Q: What are the two sequences?

A: The target is an HPt domain-containing protein from Methylobacterium, possibly just one domain of it: MTGSFEAPLELASRQLAEAEQRQARQIHLIAGLVGSEEALVHSQQVLAEITRTLTLARAHRSLLLSLPEAE

The starting binder is an antibody Fv: VH: QVQLEQSGAEVKKPGSSVKVSCKASGPTLDNYVVSWVRQAPGQGLEWMGRINVNSGGTNYAQKFQGRVTFTADKSTATSYMELRSLKSEDTAVYYCARSGGDDPPPSLGVWGLGTTVTVSS VL: DIVMTQSPLSLPVIPGEPASISCRSSQSILVSDGLAFLDWYLQKPGQSPQLLIYLVSKRASGVPDRFSGSGSGTDFTLTISRVEAEDVGVYYCLQLYYPPPFTFGGGTKLEIK

Residues are numbered sequentially along each chain, not by an antibody scheme. All structures and binding outcomes here are predictions, with no affinity measurements behind them.

Q: Where does the antibody sit?

A: On two helical stretches of the target and the loop between them. VH Val33, Arg50, Asn52 and Asn59 surround Val34 in that loop, while CDR-H3 lies against the target's Ile27, His28 and Ala31. VL mainly covers the later helix, including Leu40, Leu47, Ala48 and Thr51.

Q: What happens with VH Asn52Ile and VH Gly101Val?

A: Predicted affinity decreases sharply. Asn52, in CDR-H2, hydrogen-bonds to the backbone of the target's Gly32 and rests against Val34, while Gly101 in CDR-H3 has no consistent target contact. Isoleucine cannot make that bond, and valine may restrict the loop. The mutant has no reliable pose, so both explanations are inferences.

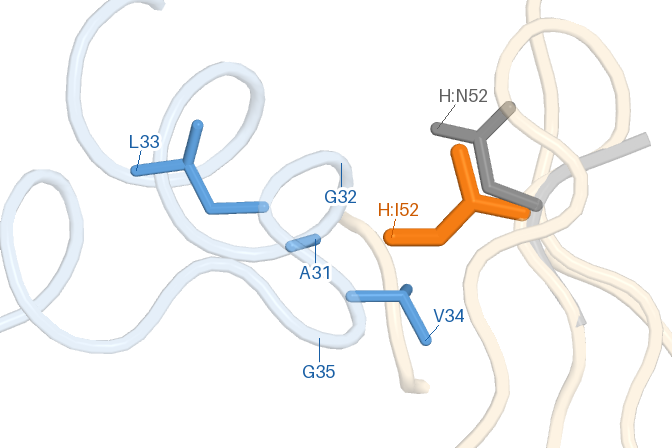
VH Asn52Ile overlaid on the earlier pose near target residues Ala31 to Gly35, with the old side chain gray, the new one orange and the target blue. Only one of the repeated predictions is pictured each time, with dashes for its possible hydrogen bonds; only those that persist from model to model count as bonds in the text.

Q: And VH Pro105Met with VL Leu35Thr?

A: This mutant is expected to be a much weaker binder. Pro105 in CDR-H3 sits against the target's His28 and Ala31, and Leu35 in CDR-L1 against Leu47. Losing proline's rigidity or leucine's nonpolar reach could matter, but no dependable placement emerges to show the new contacts.

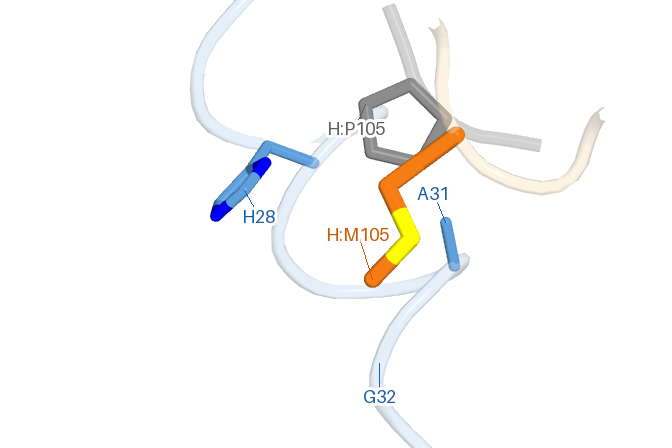
VH Pro105Met beside the target's His28, Ala31 and Gly32.

Q: What about VH Asn52Ser with VH Thr58Leu?

A: Predicted affinity decreases. Ser52 still meets the target's Val34 but loses the bond to Gly32, plausibly because serine is too short. Position 58, also in CDR-H2, only grazes Val34 and Gly35 with either side chain.

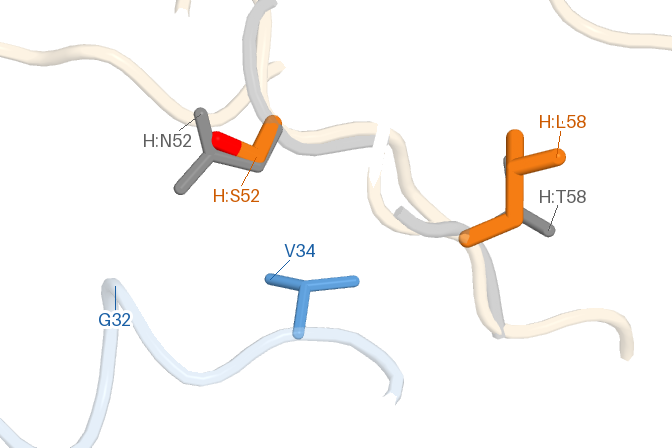
VH Asn52Ser and Thr58Leu near the target's Gly32 and Val34.

Q: How does VH Asn59His with VL Leu35Trp fare?

A: It is expected to bind far more weakly. The original residues lie against the target's Val34 and Leu47, respectively. Both replacements bring larger rings that might crowd those surfaces, though the mutant's position is too uncertain to tell.

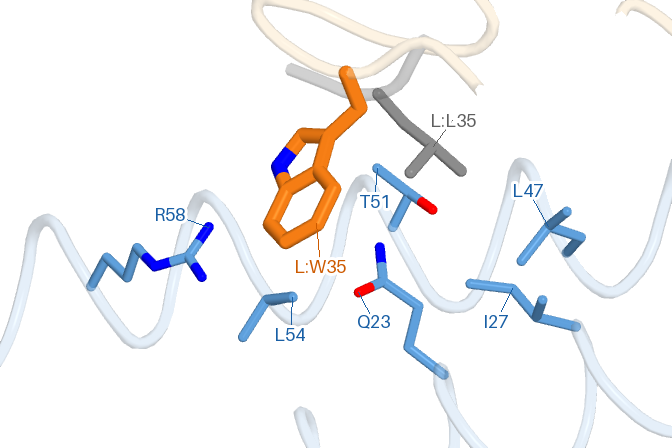
VL Leu35Trp overlaid on the earlier pose, with target residues including Ile27, Leu47 and Thr51.

Q: What do VH Arg50Ala and VH Pro105Arg do?

A: They give a weaker predicted binder. Arg50 in CDR-H2 bonds to the backbone of the target's Ala31 and presses against Val34, whereas alanine only brushes Val34. Arg105 skims Ile27 and Ala31, giving up proline's closer packing. A new bond from VH Asn59 to the target's Gly35 backbone apparently does not compensate.

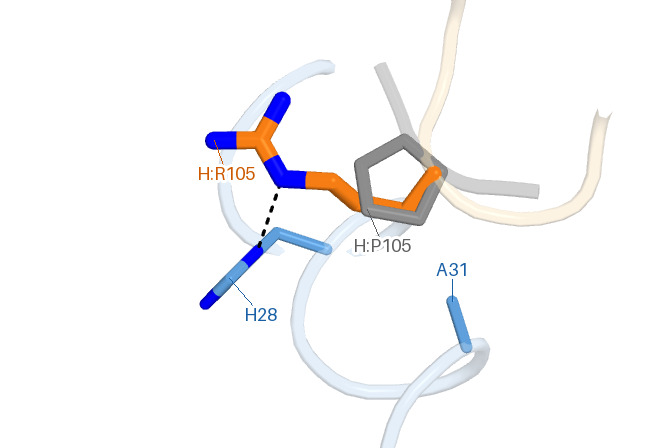
VH Pro105Arg next to the target's His28 and Ala31.

Q: And VH Thr58Val alone?

A: Predicted affinity is essentially unchanged, and the starting design remains the best design so far. Valine has nearly threonine's shape and the same faint contact with the target's Val34 and Gly35, so the hydroxyl seems to contribute little.

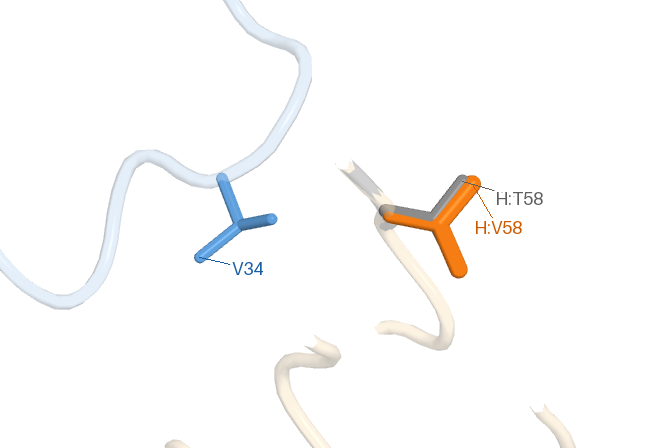
VH Thr58Val near the target's Val34.

Q: What comes of VH Arg50Ala with VL Leu55Ser?

A: A weaker binder is expected. Ala50 again lacks the bond to the target's Ala31 and most of the contact with Val34. In CDR-L2, Ser55 loses leucine's slight touch on Ile27. Removing Arg50 is common to two setbacks, which suggests it matters, although neither isolates it.

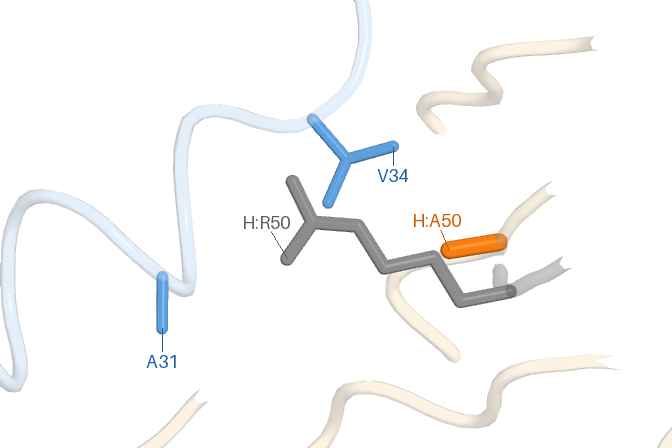
VH Arg50Ala beside the target's Ala31 and Val34.

Q: What about VL Tyr98Pro?

A: This single edit brings a large decrease in predicted affinity. Tyr98 in CDR-L3 lies against the target's Ile30 and Leu40, and the proline mutant has no trustworthy pose. Besides removing the aromatic ring, proline constrains the backbone and lacks an amide hydrogen, so it may distort the loop.

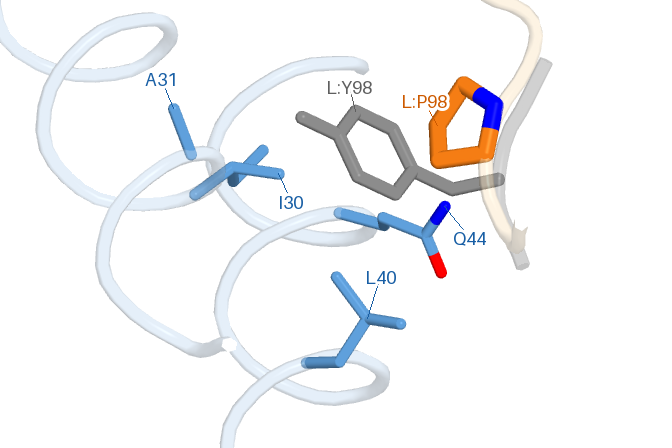
VL Tyr98Pro with the target's Ile30, Ala31, Leu40 and Gln44.

Q: And VH Asn52Tyr with VH Gly57Met?

A: The pair is expected to make a far weaker binder. Tyrosine replaces the small amide bonded to the target's Gly32, and methionine replaces a glycine just within reach of Val34. So much added bulk in CDR-H2 may obstruct the target loop, but there is no reliable pose to check.

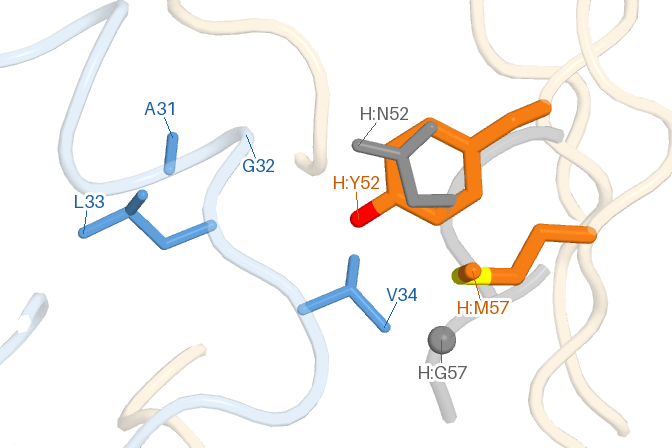
VH Asn52Tyr and Gly57Met near target residues Ala31 to Val34.

Q: How about VH Arg50Tyr with VL Tyr98Asp?

A: Predicted affinity decreases steeply, and the antibody cannot be placed with confidence. One edit swaps a flexible side chain bonded to the target's Ala31 for a stiff ring. The other puts a charge where tyrosine meets Ile30 and Leu40. This mutant cannot separate their effects.

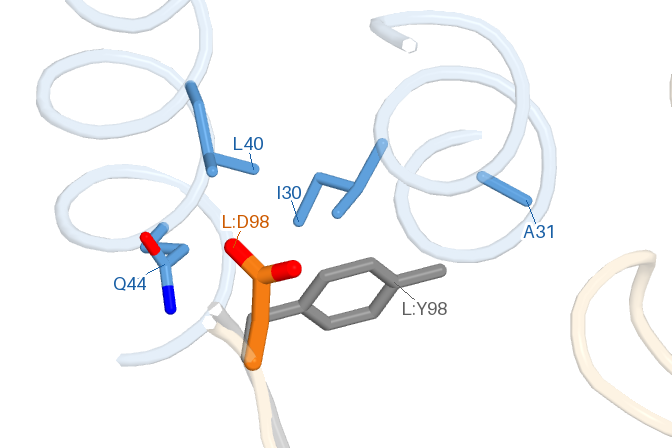
VL Tyr98Asp overlaid on the earlier pose, near the target's Ile30, Ala31, Leu40 and Gln44.

Q: What does VL Tyr98Asp do by itself?

A: Predicted affinity stays about level, so the edit is not kept. Asp98 loses the target's Ile30 but retains Leu40, and its backbone bonds to Gln44. VH Arg50 also loses its bond to Ala31. The tyrosine ring thus appears dispensable, which points to Arg50Tyr, or the combination, in the previous mutant, and to a backbone problem with Tyr98Pro.

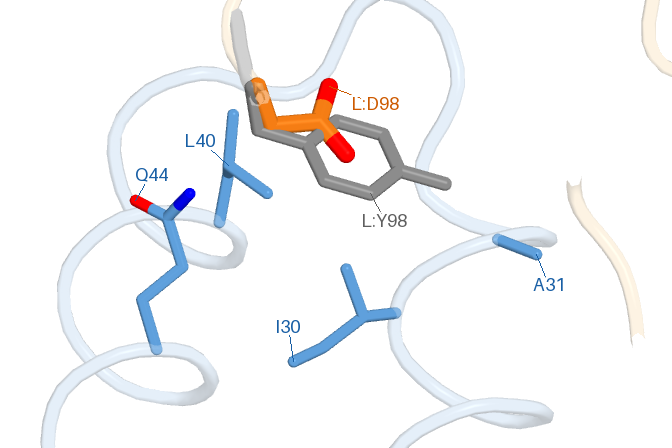
VL Tyr98Asp with the target's Ile30, Ala31, Leu40 and Gln44.

Q: What happens with VH Pro106Leu?

A: Predicted affinity increases, making this the best design so far. In CDR-H3, Pro106 hardly reaches the target's Ala31, while leucine settles against both Ala31 and Ile27. Neighboring VH Pro105 trades Ala31 for Ile27. Fuller coverage of this nonpolar patch probably explains the gain, which comes even though VH Arg50 loses its bond to Ala31.

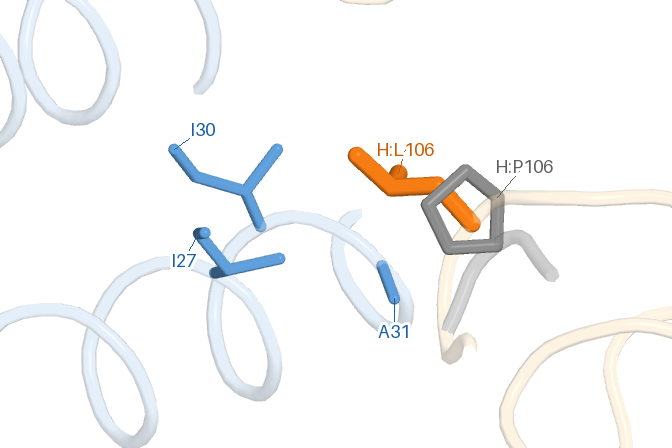
VH Pro106Leu beside the target's Ile27, Ile30 and Ala31.

Q: What about adding VL Ser32Gly and VL Tyr97Gly?

A: The result is expected to be a stronger binder, and both edits are carried forward. Ser32 in CDR-L1 contacts the target's Ala48 and Thr51, while glycine only grazes Ala48 and Arg52. VL Asp33 now lies against Arg52 and Thr55 and hydrogen-bonds to Thr55, though VL Leu35 loses contact with Thr51. Position 97 in CDR-L3 stays marginal to Gln44. Glycine may let CDR-L1 resettle, but neither edit can take sole credit.

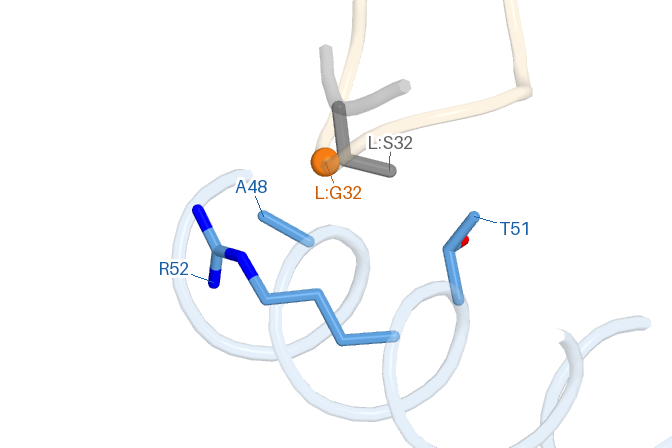
VL Ser32Gly near the target's Ala48, Thr51 and Arg52.

Q: And VH Leu106Arg with VL Gly32Arg?

A: There is a large decrease in predicted affinity. Arg106 keeps leucine's contact with the target's Ala31 but brings charge to a nonpolar patch. VL Arg32 reaches Ala48, yet sits close to the target's own positively charged Arg52. Repulsion is a likely contributor, though either edit could do harm.

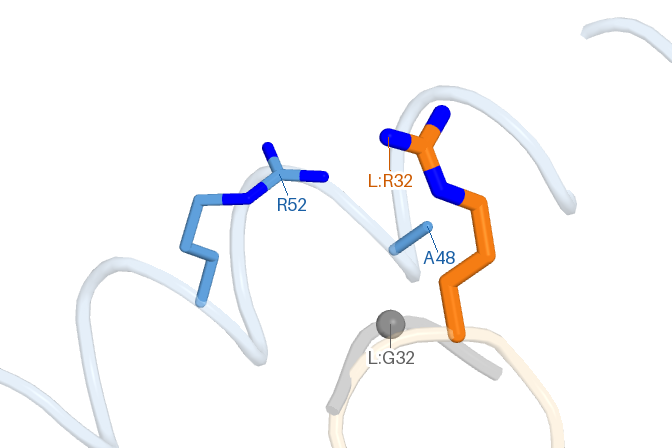
VL Gly32Arg beside the target's Ala48 and Arg52.

Q: How do VH Asn52Leu and VH Thr58Asn fare?

A: This mutant should be a much weaker binder, according to the predictions, and has no dependable pose. Thr58 has little contact with the target to lose. Leucine resembles asparagine in size but cannot bond to the target's Gly32, so that missing bond is the likelier cause.

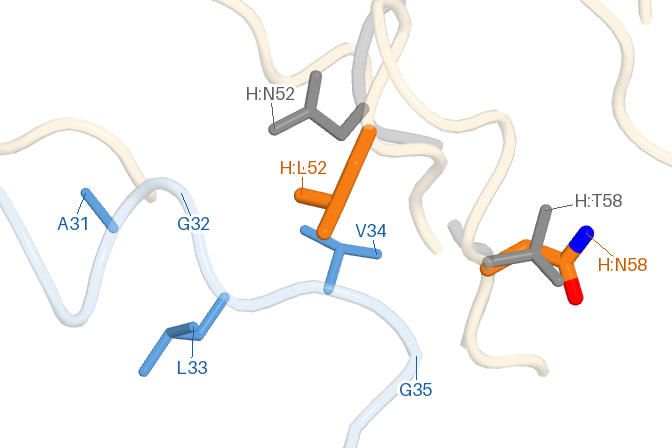
VH Asn52Leu and Thr58Asn overlaid on the earlier pose, near target residues Ala31 to Gly35.

Q: What about VL Val31Ile with VL Pro100Leu?

A: Predicted affinity increases, and this becomes the best design so far. Ile31 in CDR-L1 keeps valine's contacts with the target's Leu47 and Ala48, perhaps filling the space better with its extra carbon. Position 100 in CDR-L3 shifts from brushing Leu40 to brushing Glu37. These small changes do not clearly explain the gain or assign it to either edit.

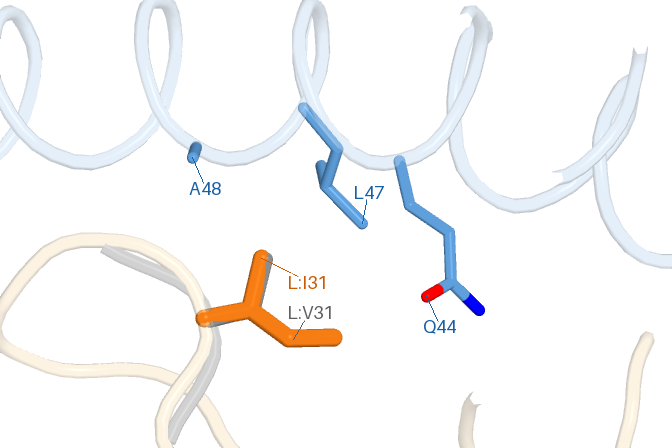
VL Val31Ile with the target's Gln44, Leu47 and Ala48.

Q: And VH Pro105Phe with VL Ile31Leu?

A: A far weaker binder is expected. Phe105 gives up proline's packing against the target's Ile27 and His28 and only skims Ala31, while Leu31 keeps Leu47 but loses Ala48. VH Asn31 loses its bond to the His28 backbone, and VL Asp33 its contact with Arg52, although VL Phe37 gains Ile30. Both replacements are nonpolar, which suggests that shape matters as well as hydrophobicity.

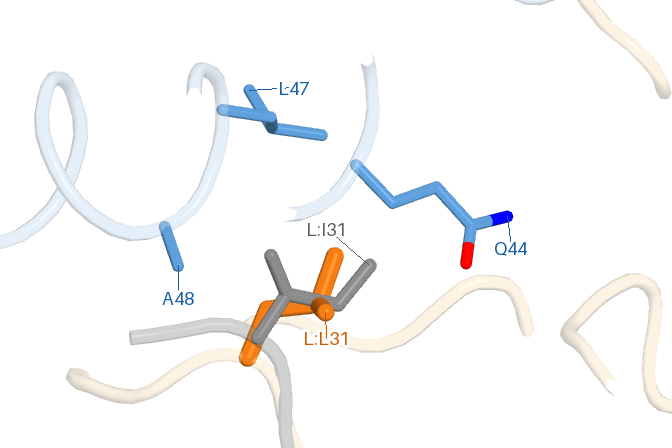
VL Ile31Leu with the target's Gln44, Leu47 and Ala48.

Q: Which design is best overall?

A: The one carrying VH Pro106Leu and VL Val31Ile, Ser32Gly, Tyr97Gly and Pro100Leu. It is expected to be a much stronger binder than the starting design, and its interface is modelled with confidence. Its sequence is: VH: QVQLEQSGAEVKKPGSSVKVSCKASGPTLDNYVVSWVRQAPGQGLEWMGRINVNSGGTNYAQKFQGRVTFTADKSTATSYMELRSLKSEDTAVYYCARSGGDDPPLSLGVWGLGTTVTVSS VL: DIVMTQSPLSLPVIPGEPASISCRSSQSILIGDGLAFLDWYLQKPGQSPQLLIYLVSKRASGVPDRFSGSGSGTDFTLTISRVEAEDVGVYYCLQLGYPLPFTFGGGTKLEIK

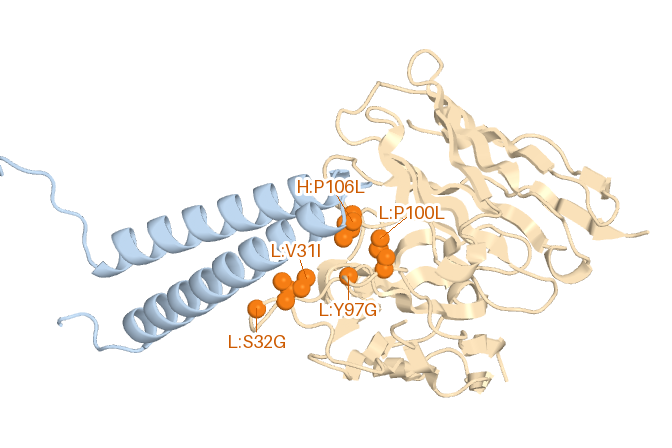
The final complex, with the target pale blue, the binder pale orange and side chains that differ from the start as orange spheres.

Q: What does this target want from a binder?

A: The predictions favor nonpolar packing on its helices and hydrogen bonds to its loop backbone. At the loop, VH Asn52 bonds to the target's Gly32 and VH Arg50, in the final design, to Leu33, while both join VH Val33 around Val34. On the earlier helix, compact VH Pro105 and aliphatic Leu106 cover the target's Ile27, His28 and Ala31, and VH Asn31 bonds to His28.

On the later helix, the predictions favor hydrophobic VL Ile31, Leu35 and Phe37 around the target's Leu47, with a small residue at VL 32 and Asp33 reaching Arg52 and Thr55. VL Tyr98 covers the target's Glu37, Leu40 and Val41, though aspartate is tolerated there in the starting design, as is valine at VH 58.

The clearest thing to avoid is proline at VL 98. The predictions also disfavor replacing VH Arg50, Asn52, Pro105 or VL Leu35, and placing positive charge near the target's Arg52, though those lessons all rest on paired edits.